The most distinctive feature of this binding site is a tyrosine on a target helix, with a tryptophan and a glutamine close by in the sequence and acidic side chains around it. The target is an NAD(P)-binding domain-containing protein from Lentilactobacillus senioris, and the binder is a small helical protein of 87 residues. Structures and outcomes alike were computed: each change in binding was judged from a predicted complex, never at the bench.

Target sequence: MVLGAASPVSELVIEDLETNADVEYVFYNSDVVTPNELQVMLKGVNVIYCNLPAEDIDQNILTVFEVLRSQQQVLDRFVLLTEVGVNGELNDQAQLTAEQQEIRWQQQYAIKIIDEEEINYTVIRQSPLTRQSTGKLTIYQEGEPMPLGTVSITNVAQISLEAIFTEQFVNQSIGLLDHLTTEEAK

Starting binder sequence: SFEERIKELEAIDLDSSDSREEFYEKAERYLEILRKNLIAESELGRYAIEKHERIVEKAKEEDSPEKRKLVLVALKSHLFRVKRAAQ

Structure prediction before any mutation:
């Protein structure tokens, strides 16, 4: 299931899913999840790819997992896209406005909820998106400091598909950033 | 116990307007007791309690059967995590 289908990254992910004859997919048309709709739509779902907006993501994740638990439903993978900074990797706490801190807490709480469910998950911490594809993707592990920068929509979509379809990044929090190559930096 | 309070909330007919006041009174009382008994030693832990209080507050402002169900879902999910943290 794809949550947050309106994102440019999600559009690329959905395009790939549509061309794969071995995959059944369903996507949720709202940025706000409801228990009644989820109870129906989650039946038979093995993988959730969640790219919902950061606002109230913690409440949406609470709802998703309570429905899964009430149906005794098991997932193969839960993939969550977040902003960078949720692991403290930017060391920018003092620079956040109150509104920015609230959005960060919502994402941090969503991650805590997922981690406590004892399922296979992947957290993808994305740098600000760019449509330019001029950098080399660097993947940052949980606990690594991370510089400021951008990441291409294409690179995030590719990593998303790897997390959905492969055993890569299981129970990991990874940060995504494009670096200019040495030749490009000149 | 917190489990017994959640069972009381589950027993309430969420579709009935007649039980609206009872539902929110019990939900707010549950969170009040939880806040008194929870040792929140982190900003995220304190945020989590405050988030659940805001979920209830927002639901009361625009009450509906759907909003009451969202409240119940949120409280059950939080109880699950509180119990795991105690282990």
């Amino acid at each position: 299931m794809v949550l947050g289908a309106a994102s440019p990254v999600s559009e690329l992910v959905i395009e790939d899913l549509e061309t794969n004859a071995d995959v059944e997919y369903v996507f949720y048309n709202s940025d706000v999840v409801t228990p009644n709709e989820l109870q129906v739509m989650l039946k038979g779902v093995n993988v959730i790819y969640c790219n919902l907006p950061a606002e109230d993501i913690d409440q949406n994740i609470l709802t998703v997992f309570e429905v899964l638990r009430s149906q005794q439903q098991v997932l193969d993978r839960f993939v969550l896209l977040t902003e960078v900074g949720v692991n403290g990797e930017l060391n920018d706490q003092a620079q956040l406005t109150a509104e920015q801190q609230e959005i960060r807490w919502q994402q941090q709480y969503a991650i805590k909820i997922i981690d406590e469910e004892e399922i296979n998950y992947t957290v993808i911490r994305q740098s600000p998106l760019t449509r330019q594809s001029t950098g080399k993707l660097t993947i940052y592990q949980e606990g690594e400091p991370m510089p400021l920068g951008t990441v291409s929509i294409t690179n995030v979509a590719q990593i998303s598909l790897e997390a959905i379809f492969t055993e890569q990044f299981v129970n990991q929090s990874i940060g995504l950033l494009d670096h200019l190559t040495t030749e490009e930096a000149k | 116990s917190f489990e017994e309070r959640i069972k009381e909330l589950e027993a309430i007919d969420l579709d009935s307007s007649d039980s609206r006041e009872e539902f929110y009174e019990k939900a707010e009382r549950y969170l009040e007791i939880l806040r008194k008994n929870l040792i929140a030693e982190s900003e995220l832990g304190r945020y989590a309690i405050e988030k659940h209080e805001r979920i209830v507050e927002k639901a009361k402002e625009e009450d509906s059967p759907e909003k009451r169900k969202l409240v119940l879902v949120a409280l059950k999910s939080h109880l699950f995590r509180v119990k795991r943290a105690a282990q």

That tyrosine is the target's Y109. In the starting model, the binder's helix 3 covered it with L44, Y47, A48 and H52, and R81 on helix 4 hydrogen-bonded to it. Around this center, the binder's basic residues faced target acids: K51 paired with D56 and D58, R54 with E102, K76 with E66, R81 with E116, and R84 with E118. Farther along helix 4, the binder's K69, L70 and V73 lay against the target's P35, and its E66 hydrogen-bonded to the target's N36. This design was the first current lead.

## Variant 1: R54->Q, I55->V, R84->K

This triple mutation was far inferior by the score, so the current lead stayed in place. In the lead, R54 on helix 3 formed a salt bridge with the target's E102, while its neighbor I55 packed against Q59. R84, on helix 4, paired with E118 and hydrogen-bonded to the backbone of E116. The variant could not be placed on the target with confidence, so there are no new contacts to read. R54->Q removed a positive charge facing an acid, a plausible contributor, but the three mutations cannot be separated.

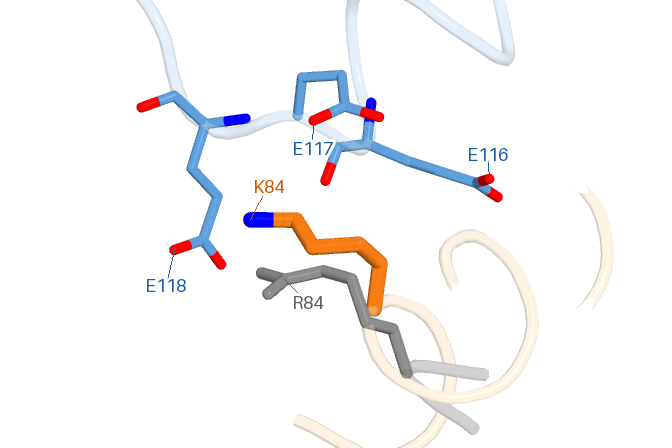
R84->K laid onto the earlier design's pose, near the target's E116, E117 and E118, with the old side chain gray, the new one orange and the target's residues blue. Each close-up shows one of several predicted models, with close polar atoms joined by dashes; only those that persist from model to model count as bonds in the text.

## Variant 2: K76->N

This mutation on helix 4 scored level with the current lead and was not carried forward. K76 had packed against the target's E66 and formed a salt bridge with it; the shorter, uncharged N76 only grazed that residue. Elsewhere, V73 exchanged its contact with P35 for one with L62, H52 lost L62, and R84 lost its hydrogen bond to the backbone of E116. The even score suggests that this charge pair contributed little to the predicted binding.

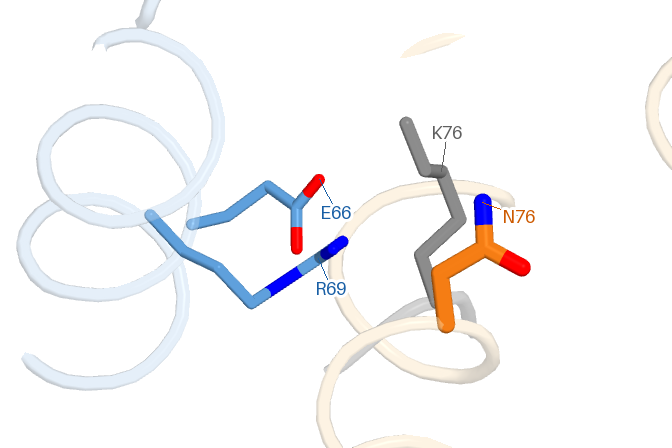
K76->N, with the target's E66 and R69.

## Variant 3: E66->F

Replacing the binder's E66, on helix 4, with phenylalanine was predicted to destabilize the complex severely, and the current lead was kept. The glutamate had hydrogen-bonded to the target's N36. Phenylalanine has no polar group in its side chain to replace that bond, which may be part of the problem. No trustworthy placement of the variant emerged, so where F66 would sit is unknown.

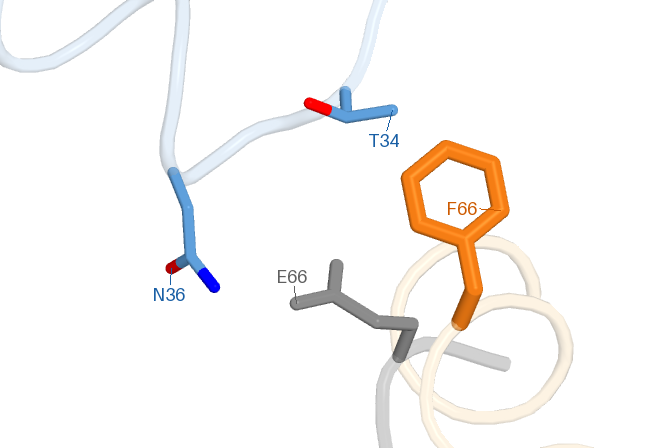
E66->F laid onto the earlier design's pose, near the target's T34 and N36.

## Variant 4: Y47->F

Here the mutation took a single hydroxyl group from helix 3, and the predicted loss was large; the lead did not change. Y47 had packed against W105, Q106 and Y109 while hydrogen-bonding to D58. Phenylalanine keeps the aromatic ring but cannot make the hydrogen bond, so the hydroxyl probably matters here. The model gave no reliable arrangement for the mutant, leaving its actual contacts unknown.

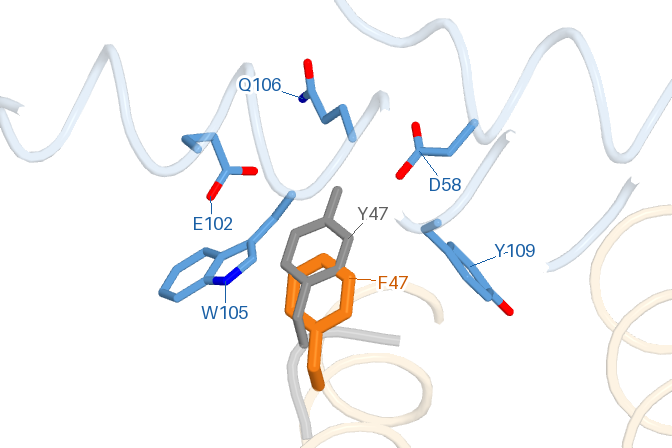
Y47->F laid onto the earlier design's pose, near the target's D58, E102, W105, Q106 and Y109.

## Variant 5: V73->F

This helix 4 mutation was superior by the score and became the current lead. V73 had packed against the target's P35, T63 and E66. The larger F73 kept P35 and E66 and exchanged T63 for V67. In the same model, Y47 also packed against D58, and K69 gained a hydrogen bond to Q39. A likely reason for the predicted gain is that a bulky aromatic ring offers more nonpolar surface to P35 and V67 than valine does.

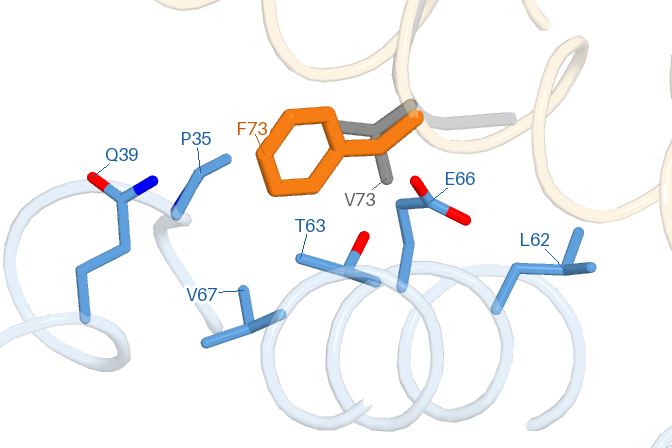
V73->F, with the target's P35, Q39, L62, T63, E66 and V67.

## Variant 6: A48->F, K51->R, R54->Y

Made together on helix 3, these mutations scored far below the current lead, which still carried only V73->F. Before the change, A48 packed against Y109, K51 paired with D56 and D58, and R54 paired with E102. K51->R keeps the positive charge, whereas R54->Y gives one up and A48->F adds considerable bulk beside Y109. Either of those two could be to blame, but the binder was not confidently docked and the variant does not separate them.

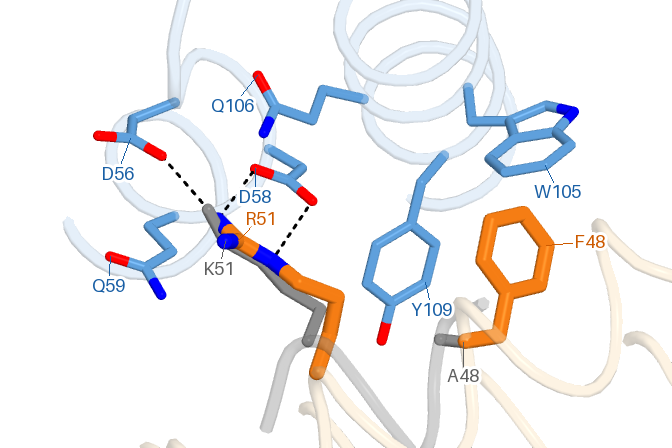
K51->R and A48->F, with the target's D56, D58, Q59, W105, Q106 and Y109.

## Variant 7: E66->F

With F73 now in the background, the same mutation at the binder's position 66 came out inferior by the score, and the lead was retained. This time there was a readable model. The binder's E66 had touched T34 and hydrogen-bonded to N36; F66 instead packed against the target's P35, T63, E66 and V67. L70 and F73 both gained L62, but K69 lost P35 and its hydrogen bond to N36, and H52 lost L62. More nonpolar contact evidently did not make up for the polar contacts lost around N36, at least in this prediction.

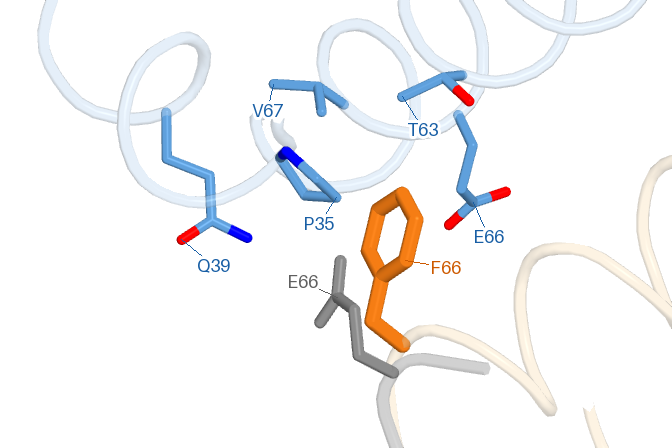
E66->F with the old binder laid onto the new pose, near the target's P35, Q39, T63, E66 and V67.

## Variant 8: L70->E

A glutamate at position 70, on helix 4, made the modelled interaction weaker, and the current lead stood. L70 had packed against P35, whereas E70 made only marginal contact with P35 and the target's E66. K69 again lost both P35 and its hydrogen bond to N36, and H52 lost L62. The simplest inference is that a charged side chain is a poor substitute for a nonpolar one against a proline, particularly with an acid nearby.

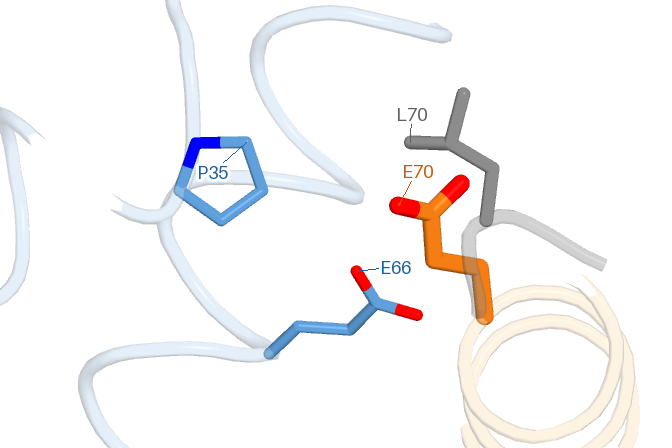
L70->E with the old binder laid onto the new pose, near the target's P35 and E66.

## Variant 9: A48->S, R54->H, F80->M

For this combination the prediction was a large loss, so none of its mutations was kept. In the lead, A48 packed against Y109, R54 formed its salt bridge with E102, and F80, on helix 4, packed against R69. No dependable pose was obtained for the variant. Histidine carries a full positive charge less reliably than arginine, which may have weakened the pairing with E102, but the serine and methionine changes remain equally untested on their own.

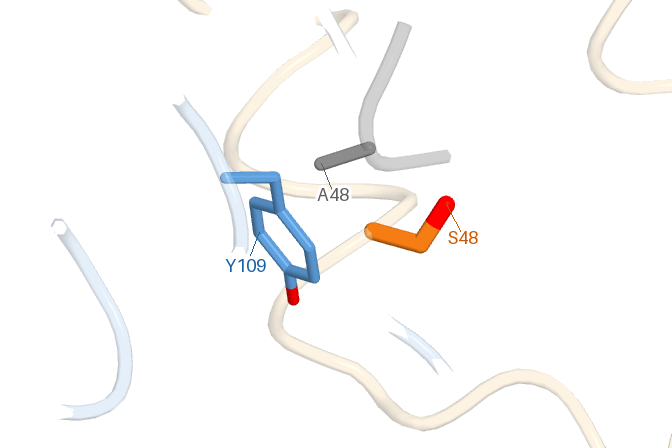
A48->S, with the target's Y109.

## Variant 10: A74->P

Proline in the middle of helix 4 was predicted to destabilize the complex, and the lead was unchanged. A74 had only brushed L62, and P74 packed against it more fully. The binder's H78 also gained contacts with L62 and Y109, and the backbone of S77 hydrogen-bonded to the target's E66. Against this, H52 lost its packing on L62 and all its contact with Y109. Proline lacks the backbone hydrogen that helices use for their own bonding, so strain in helix 4 is a reasonable explanation.

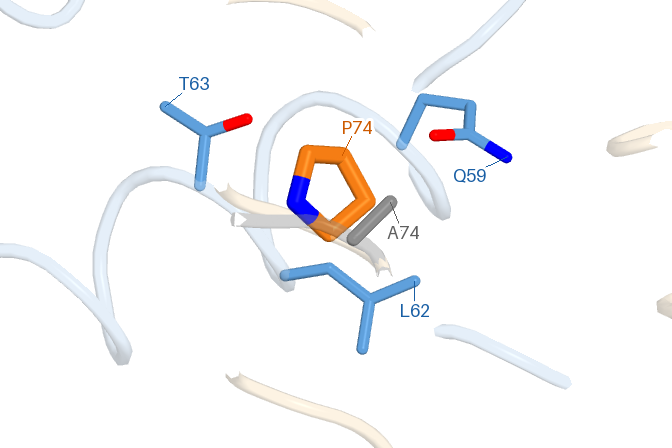
A74->P, with the target's Q59, L62 and T63.

## Variant 11: E66->Q

This gentler mutation of the binder's E66 also scored below the current lead and was dropped. Glutamine is close to glutamate in size and still polar, yet Q66 scarcely reached N36, and the whole binder shifted in the model. L70 and F73 gained L62, and F73 also reached F65, while K69 lost P35 and N36 and H52 lost L62. Since glutamine differs from glutamate chiefly in charge, the negative charge itself may be what suits this spot.

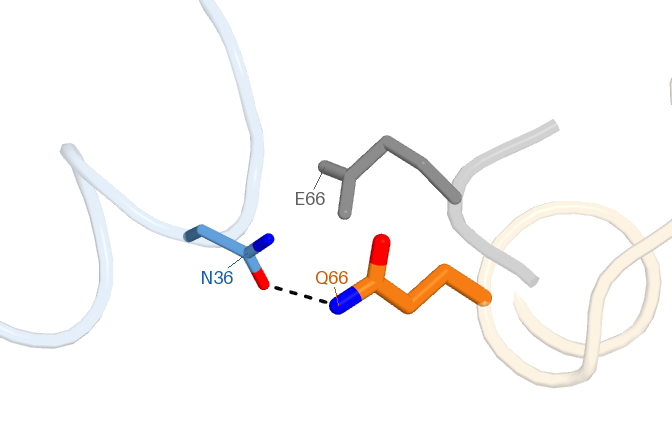
E66->Q with the old binder laid onto the new pose, near the target's N36.

## Variant 12: R81->Q

Exchanging this helix 4 arginine for glutamine gave a predicted gain, and the variant became the new current lead, now with V73->F and R81->Q. R81 had been busy: it hydrogen-bonded to Y109, packed against Y109, I113 and E116, and formed a salt bridge with E116. Q81 kept only the packing on I113, while F80 picked up a contact with E117. The contacts do not explain why giving up so much should help.

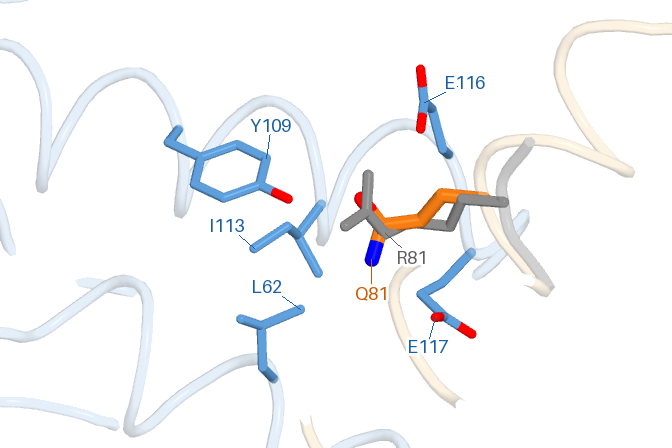
R81->Q, with the target's L62, Y109, I113, E116 and E117.

## Variant 13: A27->S, K51->R, L70->I

Together these mutations scored above the current lead, and all three were carried forward. A27, on helix 2, touched nothing on the target before or after. On helix 3, R51 kept the salt bridges that K51 had made with D56 and D58 and added packing against Q106 and Y109. On helix 4, I70 held P35 and gained Q59. Elsewhere, Y47 moved its hydrogen bond from D58 to E102, K58 paired with D56, and A74 packed against L62, while F80 lost E117. Arginine's larger charged group may help it hold the acids and the tyrosine at once, but the credit belongs to the set.

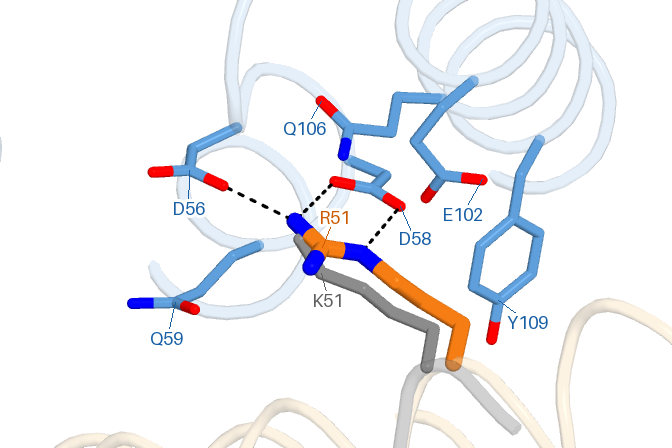
K51->R, with the target's D56, D58, Q59, E102, Q106 and Y109.

## Variant 14: I39->K, L44->I, V56->I

This set left the predicted binding essentially unchanged, and the lead stayed as it was. I39, in a loop, and V56, on helix 3, had no lasting contact with the target in either form. L44, also on helix 3, packed against W105, Q108, Y109 and K112, and I44 did the same. Leucine and isoleucine are equally nonpolar and similar in size, which fits the even result.

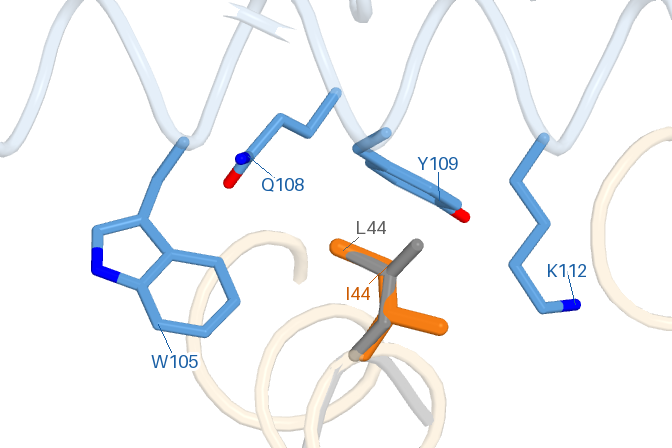
L44->I, with the target's W105, Q108, Y109 and K112.

## Variant 15: S1->G, L44->I, K60->E

In this company, L44->I was part of a variant far inferior by the score, and the current lead remained. S1, at the start of the chain, and K60, on helix 3, did not touch the target before or after mutation. I44 now reached only Y109, losing W105, Q108 and K112, and R84 gained packing on E116. Because I44 had kept its contacts in the previous variant, the cause may lie with its partners. K60->E puts a negative charge on a binder facing an acidic site, a plausible but unproven culprit.

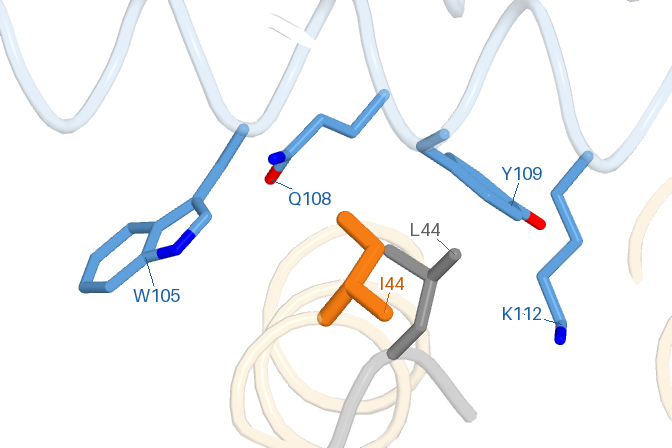
L44->I, with the target's W105, Q108, Y109 and K112.

## Variant 16: A48->K

Tested alone, lysine at position 48 on helix 3 weakened the modelled interaction, and alanine was kept. K48 still packed against Y109, just as A48 had. The differences lay around it: L44 lost Q108, and Q81 lost I113. A long side chain where a small one had fitted may have disturbed its neighbors.

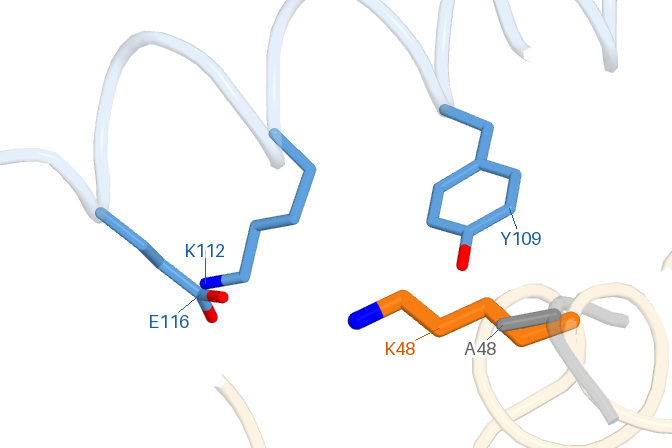
A48->K, with the target's Y109, K112 and E116.

## Variant 17: I6->V

This helix 1 mutation made no meaningful difference to the score and was not adopted. Neither I6 nor V6 contacted the target, and no contacts changed elsewhere. The swap removes little bulk and stays nonpolar, consistent with a neutral prediction.

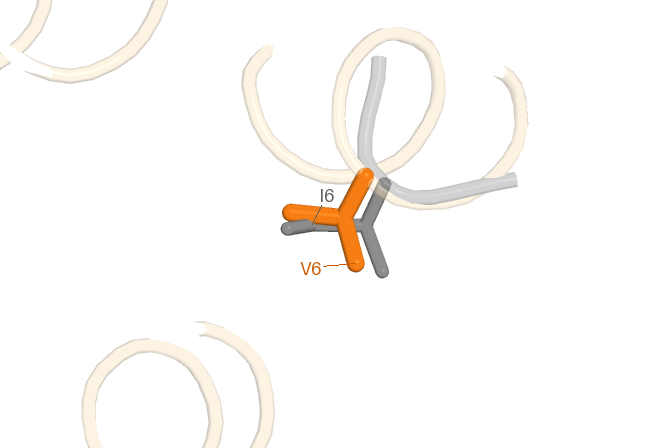
I6->V, with no target residue close enough to be drawn.

## Variant 18: Y30->F

Removing the hydroxyl of Y30, on helix 2, also came out even, so the lead was retained. Neither residue touched the target. Other contacts did rearrange: S77 gained hydrogen bonds to R69 and the backbone of L62, Q81 gained one to Y109, and A74 lost L62. With the score unmoved, these shifts appear to carry little weight.

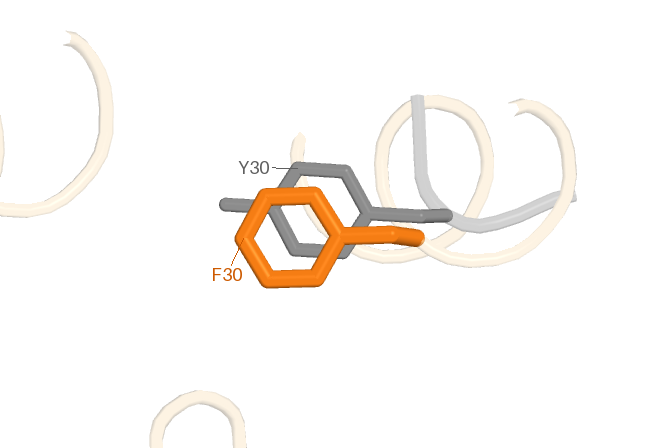
Y30->F, with no target residue close enough to be drawn.

## The final design and what this target wants

The best design overall was the one set by variant 13, carrying A27->S, K51->R, L70->I, V73->F and R81->Q. It was far superior to the starting design by the score, with a confidently predicted interface.

Final binder sequence: SFEERIKELEAIDLDSSDSREEFYEKSERYLEILRKNLIAESELGRYAIERHERIVEKAKEEDSPEKRKIVLFALKSHLFQVKRAAQ

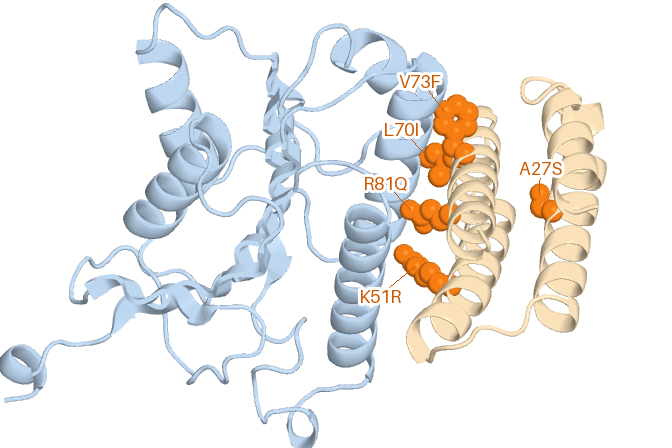
The whole final complex, with the target pale blue, the binder pale orange and the side chains that differ from the start as orange spheres.

The predictions favor a binder that surrounds Y109 from helix 3. Position 44 wants a medium-sized nonpolar residue; leucine and isoleucine scored alike in one set, though isoleucine also appeared in a failed one. Position 47 wants tyrosine, for its ring and its hydroxyl. Position 48 is best left as alanine: lysine was inferior alone, while phenylalanine and serine failed only in combinations.

Positive charge suits the acidic rim. Arginine at 51 serves D56 and D58, though its benefit was seen only alongside other mutations. Arginine at 54 faces E102, and every set that replaced it did badly, but it was never tested alone. Charge is not a universal remedy, however: glutamine was preferred to arginine at 81, and losing the lysine at 76 cost nothing noticeable.

On helix 4, the stretch facing P35 wants nonpolar side chains: phenylalanine at 73, and leucine or isoleucine rather than glutamate at 70. Beside it, the binder's position 66 should remain glutamate, near N36; neither phenylalanine nor glutamine was an adequate replacement. What to avoid is proline at 74, bulk at 48, and negative charge at 70. Positions 55, 80 and 84 changed only within failed sets, so their own preferences remain open.